User: How does a nanobody get a hold on a surface that mixes acidic side chains with exposed hydrophobic ones? Covering the greasy parts can pay, but stripping water from a carboxylate without giving it a partner is costly. The target is a polymerase beta nucleotidyltransferase domain-containing protein from Azospirillum.

Target sequence: MDTAPQTRAAIAAFRQGAEAVFGSRLESILLFGSRSRDDYTDESDLDLAVILKDEPADPLEEADRVMDIAFVPTMEAGRIVQPFVWSARTLRTSQHPLIRTVREQGVPV

Starting nanobody: QVQLVESGGGLVQAGGSLRLSCAVSGRTLRYYFIGWFRQAPGKEREFVATINWGGGETLYADSVKGRFTISRDTAKNMVFLQMNSLKIEDTALYYCAVLGTNYNYYSIDPEMAYYWGQGTQVTVSS

In silico complex, binder last:
């Protein structure tokens, strides 16, 4: 598979930022598609889910952190990096269609 | 901890107008969609309108497009819903919610909301 250098750089920068921010809390980062909408293409967005080992006390704070991590890679890659964050327990147990897609189709990066 | 306080509900005749307000406290909002959902008796909670806090992008349910307008005042940490041309079927308990950042998943799905207000009743009479 031929991956654009900007795409690889954006994923690497995002991973580096997530490692710096979350440290040992970070379980994995999953790449997945956001193709539930008829007005998207896979080439338009990079959907990256940060999976944490622990249950965050303030999930909005974790959402803030991943948005901040995504900002620089988005600007440098010329593609939108759309970040998500969930606990490993939520990833395993949630019945929400989006999270089920991530659980079943997410690729570690 | 985030608190959401709705106000502005009441009794209004069909064709009338109301303006709902939602005061958000407890933290500075940054990237999130914030908006309105409603629940009529015996029905499930449904999406009405949301606005992205940062960029101001708006989304509306088809049933309210052209009649309702969502707006925000970032200095006051408030979100508003201007409801014009009200219909009897707009009668519901209206909730303010803080949602996620993704247009397609977080911005209209009540199961993905982080915080909810207590609700304000809107009753439209004939």
């Amino acid at each position: 598979m031929d991956t654009a250098p900007q795409t690889r750089a954006a994923i690497a920068a995002f991973r580096q930022g997530a490692e710096a921010v979350f440290g040992s809390r970070l379980e994995s980062i999953l790449l997945f598609g956001s193709r539930s909408r008829d007005d998207y293409t896979d080439e338009s967005d990079l959907d990256l889910a940060v999976i944490l080992k622990d249950e965050p006390a303030d999930p909005l704070e974790e959402a803030d952190r991943v948005m901040d991590i995504a900002f620089v890679p988005t600007m440098e890659a010329g593609r939108i990096v759309q970040p998500f964050v969930w606990s490993a327990r939520t990833l395993r147990t949630s019945q929400h269609p989006l999270i089920r897609t991530v659980r079943e189709q997410g690729v570690p990066v | 901890q985030v608190q959401l306080v709705e106000s502005g509900g009441g009794l209004v005749q069909a064709g009338g107008s109301l303006r709902l307000s939602c005061a958000v406290s407890g933290r500075t909002l940054r990237y999130y969609f914030i908006g309105w959902f409603r629940q009529a008796p015996g029905k499930e909670r449904e999406f009405v309108a949301t606005i992205n806090w940062g960029g101001g992008e708006t989304l509306y349910a088809d049933s309210v497009k052209g009649r309702f307008t969502i707006s925000r005042d970032t200095a006051k940490n408030m979100v508003f819903l201007q409801m014009n041309s009200l219909k009897i079927e707009d009668t519901a308990l209206y909730y303010c919610a803080v949602l996620g950042t993704n247009y397609n998943y977080y911005s209209i799905d009540p199961e993905m909301a982080y915080y909810w207000g207590q609700g304000t009743q809107v009753t439209v009479s004939s």

Reply: Its loops have to reconcile those demands, and the starting design has no reliably placed pose. All structures and binding outcomes here are computed from modelled interfaces, not measured. Numbering runs sequentially along each chain, with no antibody scheme. Every edit is to the binder, and each trial is compared with the incumbent, the best design so far.

User: What comes of Tyr105 to Asp with Met112 to Ala, both in CDR3?

Reply: Predicted affinity decreases, so the starting design remains the incumbent. Both edits remove hydrophobic surface, but neither design has a dependable pose, so contacts cannot explain the loss.

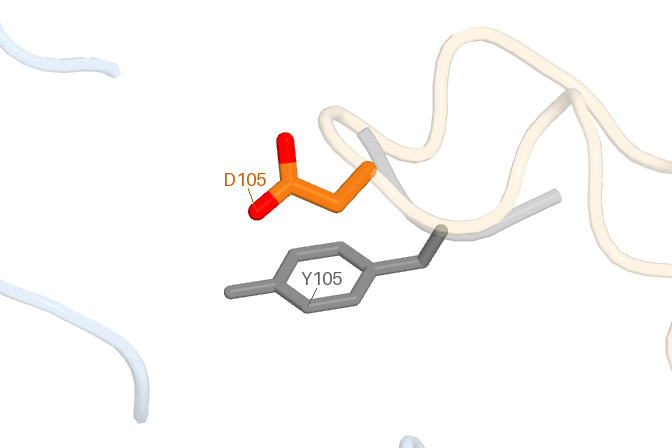
Tyr105 to Asp, with the old binder laid onto the new pose and no target residue near enough to draw; close-ups show old side chains in gray, new ones in orange and target residues in blue. Here and below, any dashes link polar atoms that lie close in one sampled model; some don't hold up in repeat predictions, and the text doesn't count them.

User: And Tyr114 to Trp with Tyr115 to Arg, further along CDR3?

Reply: The pair is computed to be unfavorable and is dropped. One edit enlarges a ring and the other adds positive charge, but with the placement still uncertain, neither can be tied to a contact.

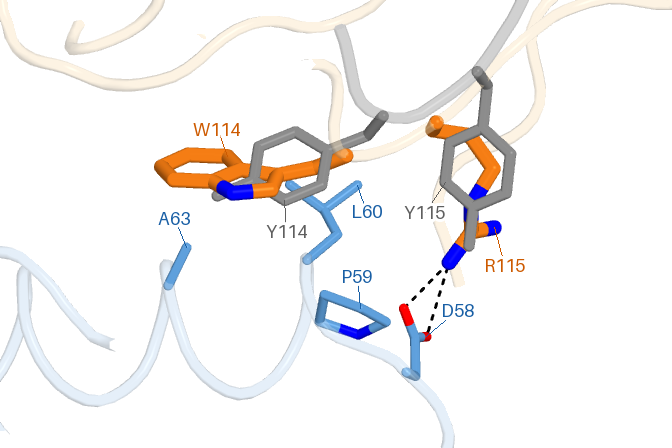
Tyr114 to Trp and Tyr115 to Arg, with target Asp58, Pro59, Leu60 and Ala63.

User: What about Asn102 to Ile with Tyr106 to Leu?

Reply: Predicted binding is essentially unchanged, and the incumbent stays. These aliphatic replacements in CDR3 leave the pose unresolved.

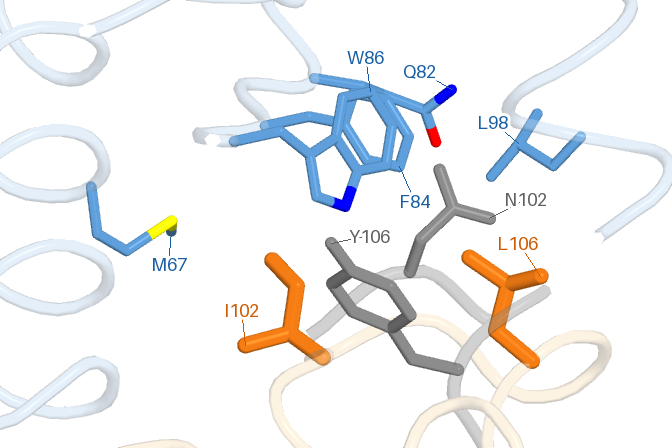
Asn102 to Ile and Tyr106 to Leu, with target Met67, Gln82, Phe84, Trp86 and Leu98.

User: In CDR1, how does Tyr32 to Phe fare?

Reply: It is predicted to strengthen binding and becomes the incumbent. A well-defined pose now appears, with Phe32 against the target's helical residues Leu60, Ala63 and Asp64. Only a hydroxyl has gone, which suggests that this spot suits an aromatic ring but has little room, or no hydrogen-bond partner, for a polar tip.

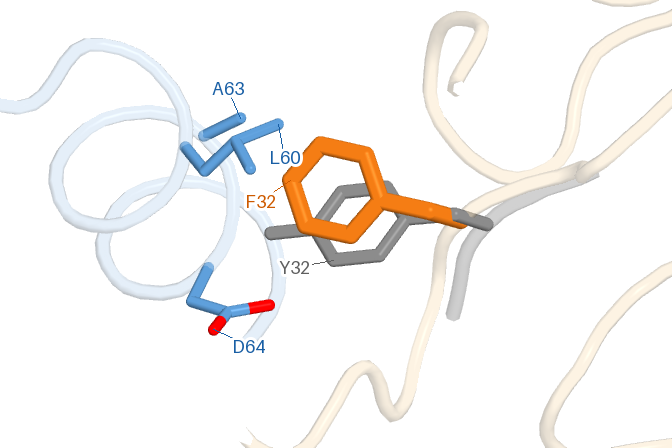
Tyr32 to Phe, with target Leu60, Ala63 and Asp64.

User: Suppose Phe32 to Tyr is combined with Asp109 to Thr in CDR3.

Reply: That variant is a far poorer predicted binder and is discarded. In the incumbent, Phe32 rests on the target's helix, while Asp109 touches and hydrogen-bonds to the target's His96. The variant has no clear pose. The returning hydroxyl probably hurts, given the previous trial, but losing the carboxylate may contribute too.

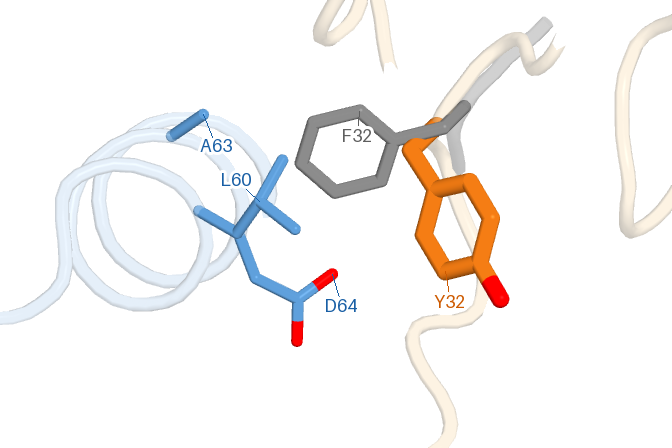
Phe32 to Tyr, with target Leu60, Ala63 and Asp64.

User: What does Met112 to Leu do alone?

Reply: It makes no appreciable difference in the prediction, so Met112 stays. Both side chains lie against the target's His96, and a similarly sized hydrophobic group apparently serves equally well.

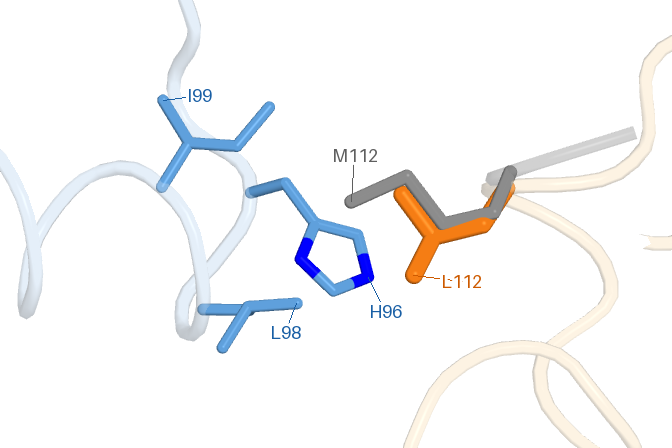
Met112 to Leu, with target His96, Leu98 and Ile99.

User: And Glu111 to Thr with Met112 to Tyr?

Reply: This comes out behind in the prediction and is not kept. Both original CDR3 residues contact the target's His96, whereas the variant cannot be placed reliably. Losing an acid beside the histidine could matter, as could bringing in a phenol; the trial does not separate them.

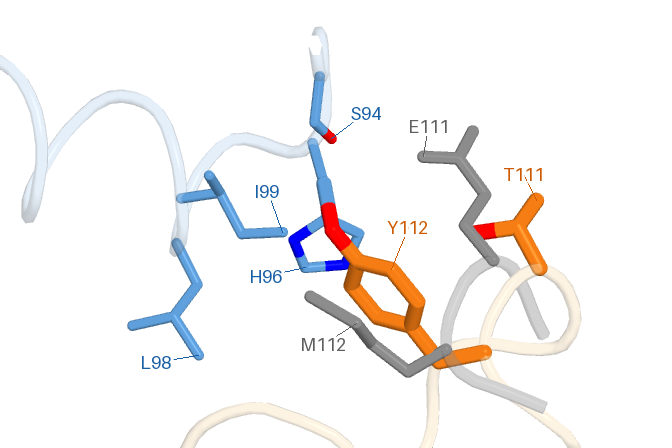
Glu111 to Thr and Met112 to Tyr, with target Ser94, His96, Leu98 and Ile99.

User: How about Tyr31 to Glu in CDR1, with Tyr114 to Leu and Tyr115 to Phe?

Reply: Predicted affinity decreases sharply, and the incumbent holds. Its Tyr31 lies across the target's Asp64, Met67 and Asp68, hydrogen-bonding to Asp68. Tyr114 covers the target's Pro59 and Leu60, and Tyr115 also meets Leu60. The variant loses that defined pose. A glutamate among aspartates would plausibly be repelled, although the other edits may share the blame.

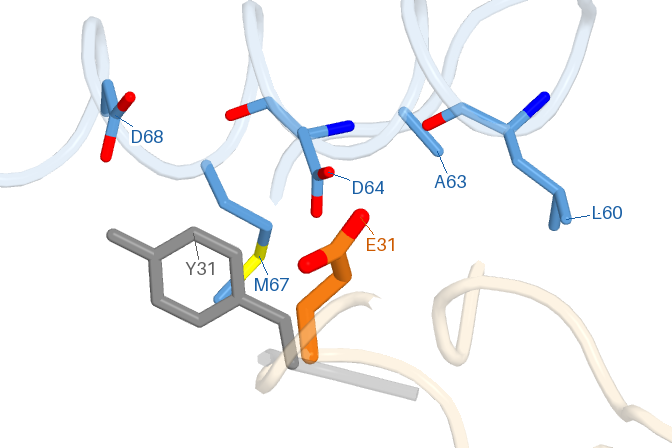
Tyr31 to Glu, with the variant laid onto the earlier design's pose beside target Leu60, Ala63, Asp64, Met67 and Asp68.

User: What happens with Arg27 to Asn and Leu29 to Val in CDR1, plus Asp109 to Lys?

Reply: Together they are predicted to weaken binding greatly, so none is retained. In the incumbent, Arg27 forms salt bridges with the target's Asp58, Glu61 and Asp64 and leans on Leu60, which the binder's Leu29 only grazes. The variant has no trustworthy pose. It removes a positive charge from an acidic patch and reverses the charge beside the target's His96, and either could be costly.

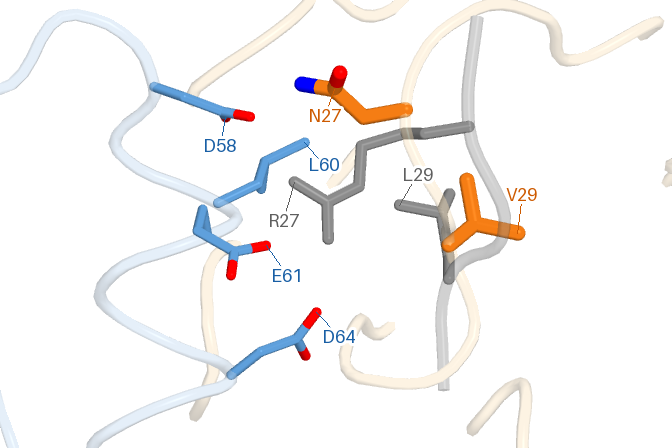
Arg27 to Asn and Leu29 to Val, with the variant laid onto the earlier design's pose beside target Asp58, Leu60, Glu61 and Asp64.

User: What about Tyr31 to Trp with Tyr106 to Leu?

Reply: Predicted affinity increases, and both edits enter the incumbent. Trp31 keeps the tyrosine's contacts, including a hydrogen bond to the target's Asp68, and also reaches Phe71. An indole offers a broader face while still carrying a donor. Leu106 stays on the target's Phe84 but gives up the tyrosine's contacts with Trp86 and Leu98, and the binder's Leu29 settles onto the target's Leu60. The tryptophan is a tempting explanation, but no trial isolates it.

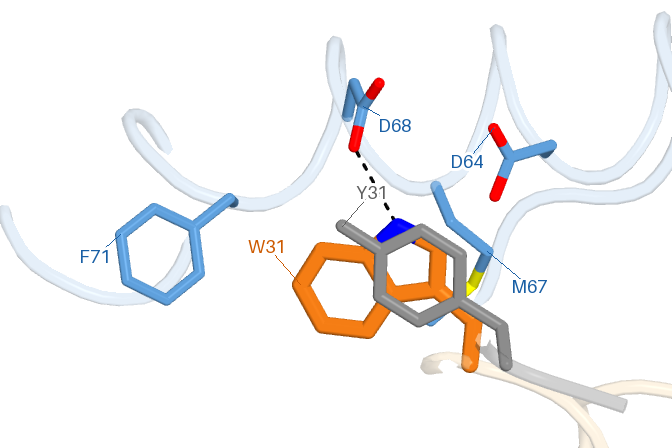
Tyr31 to Trp, with target Asp64, Met67, Asp68 and Phe71.

User: And Thr28 to Ser in CDR1, with Tyr103 to Lys and Met112 to Phe in CDR3?

Reply: The combination is a better predicted binder and takes over as the incumbent. Position 28 makes no lasting contact either way, and Lys103 loses the tyrosine's faint touch on the target's Gln82. Where Met112 now meets the target's Trp86 and His96, Phe112 meets His96, Leu98 and Ile99. The binder's Arg27 also loses some packing against the target's Glu61. A nonpolar ring on leucine and isoleucine could explain the gain, though the credit belongs to the set.

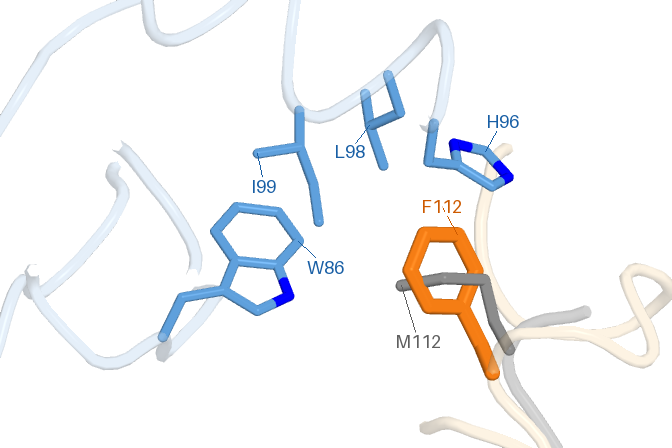
Met112 to Phe, with target Trp86, His96, Leu98 and Ile99.

User: What does Arg27 to Gln do by itself?

Reply: The edit is computed to be unfavorable, so Arg27 stays. Glutamine still lies against the target's Leu60 but loses the arginine's salt bridges, here to Glu61 and Asp64. Since the packing survives, the positive charge is probably what matters, consistent with the earlier variant carrying asparagine.

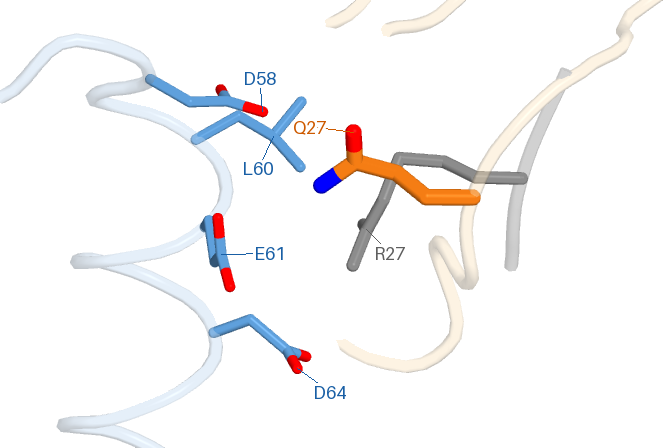
Arg27 to Gln, with target Asp58, Leu60, Glu61 and Asp64.

User: How do Asn104 to Asp and Ser107 to Ala fare in CDR3?

Reply: They come out about level in the prediction and are not adopted. Neither original residue has a persistent target contact, nor does Ala107. Asp104 puts a negative charge near the target's Asp45, without an evident net penalty.

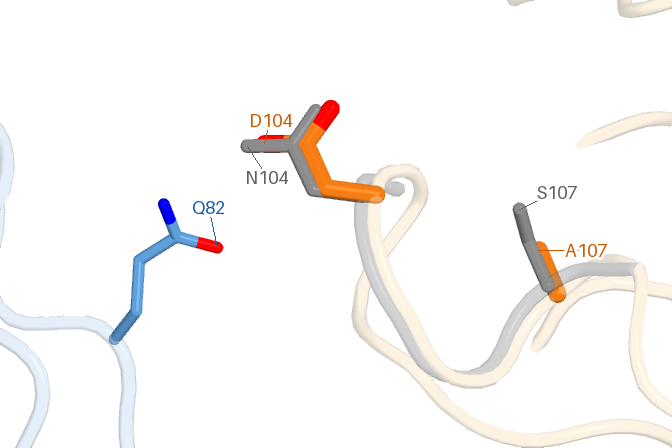
Asn104 to Asp and Ser107 to Ala, with target Gln82.

User: What if Asn104 to Asp comes with Arg30 to Ser in CDR1 and Asn52 to Arg in CDR2?

Reply: Predicted affinity again holds steady, as does the incumbent. Positions 30 and 52 do not engage the target consistently before or after. Asp104 again approaches the target's Asp45, and the binder's Phe112 slips off the target's Ile99, yet the overall effect is negligible.

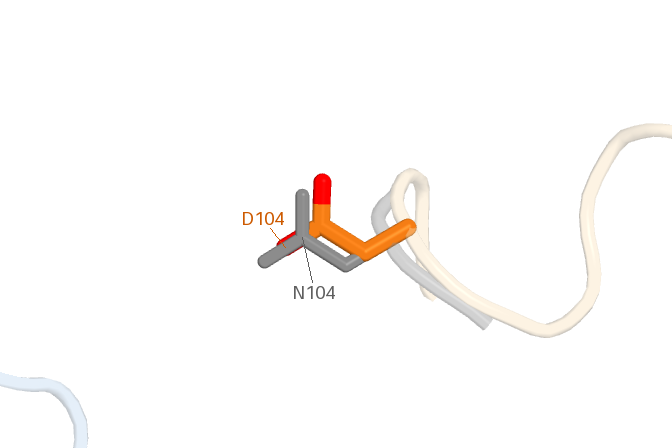
Asn104 to Asp, with no target residue near enough to draw.

User: And Tyr114 to Trp on its own?

Reply: It comes out far behind in the prediction, and Tyr114 stays. Both rings sit on the target's Pro59 and Leu60, so the contacts do not explain the drop. The bulkier indole may fit awkwardly or disturb the loop. The earlier pair containing this edit also fared worse.

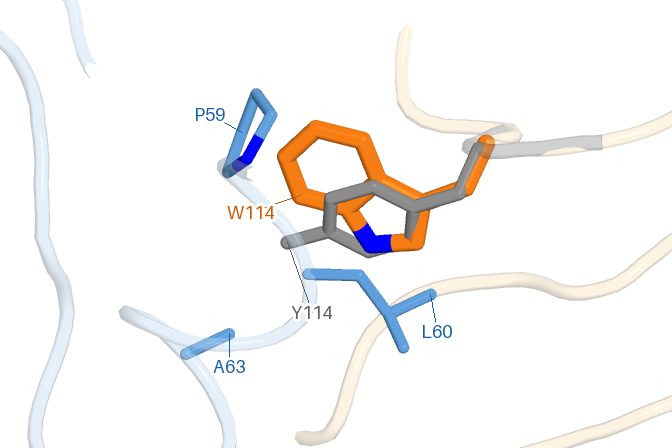
Tyr114 to Trp, with target Pro59, Leu60 and Ala63.

User: What about Asp109 to Asn?

Reply: This is predicted to weaken binding, so Asp109 is kept. Asparagine has nearly the same shape and still hydrogen-bonds to the target's His96, which points to the missing charge. A carboxylate is the stronger acceptor, and would also attract the histidine if it is protonated. That reading fits the variants with threonine and lysine here, though both carried other edits.

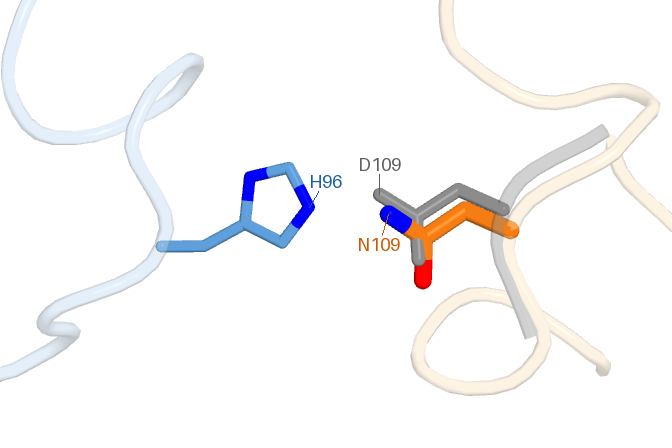
Asp109 to Asn, with target His96.

User: And Arg30 to Ser with Asn52 to Arg, plus Ile108 to Thr in CDR3?

Reply: The computed effect is neutral, and the incumbent stands. Positions 30 and 108 have no stable target contact with either side chain, while Arg52 just brushes the target's Met67, apparently too lightly to matter.

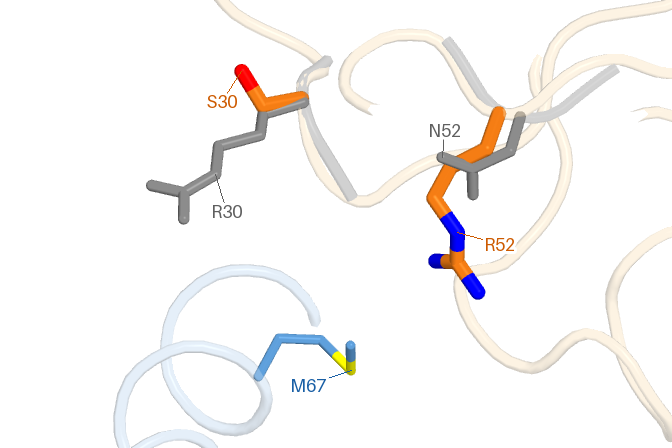
Arg30 to Ser and Asn52 to Arg, with target Met67.

User: Which design is best overall?

Reply: The one carrying Thr28 to Ser, Tyr31 to Trp, Tyr32 to Phe, Tyr103 to Lys, Tyr106 to Leu and Met112 to Phe. It is a far better predicted binder than the start, with a confidently modelled interface.

Final sequence: QVQLVESGGGLVQAGGSLRLSCAVSGRSLRWFFIGWFRQAPGKEREFVATINWGGGETLYADSVKGRFTISRDTAKNMVFLQMNSLKIEDTALYYCAVLGTNKNYLSIDPEFAYYWGQGTQVTVSS

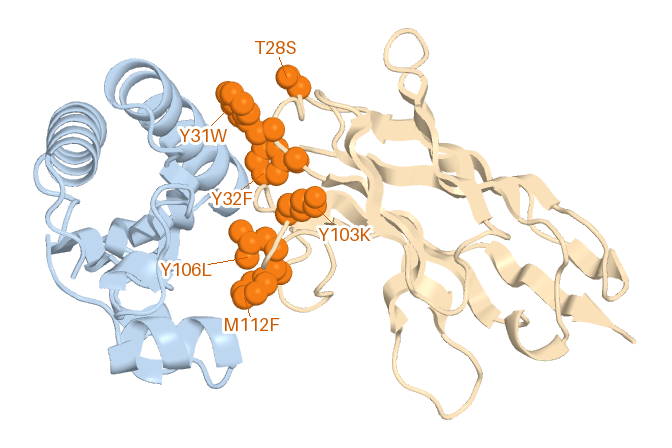
The whole final complex, with the target pale blue, the binder pale orange and side chains that differ from the start as orange spheres.

User: So what does this target want from a binder?

Reply: Along its acidic helix, the predictions favor positive charge beside aromatic packing. The binder's Arg27 pairs with the target's Glu61 and Asp64, and a hydroxyl-free Phe32 lies on Leu60, Ala63 and Asp64. Position 31 suits a ring with a donor: Trp31 covers the target's Asp64 and Met67 and bonds to Asp68, though its Phe71 contact does not persist in the final model. The binder's Leu29, Tyr114 and Tyr115 surround the target's Leu60, with Tyr114 also on Pro59.

At the target's His96, the predictions favor an acid at binder position 109, with Glu111 alongside and a nonpolar residue at 112, where Phe also reaches the target's Leu98 and Ile99. The binder's Asn102, Tyr105 and Leu106 gather on the target's Phe84, Asn102 bonds to Gln82, and Thr101 rests on Met67, though these roles are not tested singly.

The clearest things to avoid, by prediction, are losing the charge at binder position 27 or 109, a hydroxyl on the ring at 32, and tryptophan at 114. An acid at 31 is also suspect. The combinations tried at 30, 52, 104, 107 and 108, on the fringe of the interface or beyond it, offer no predicted gain.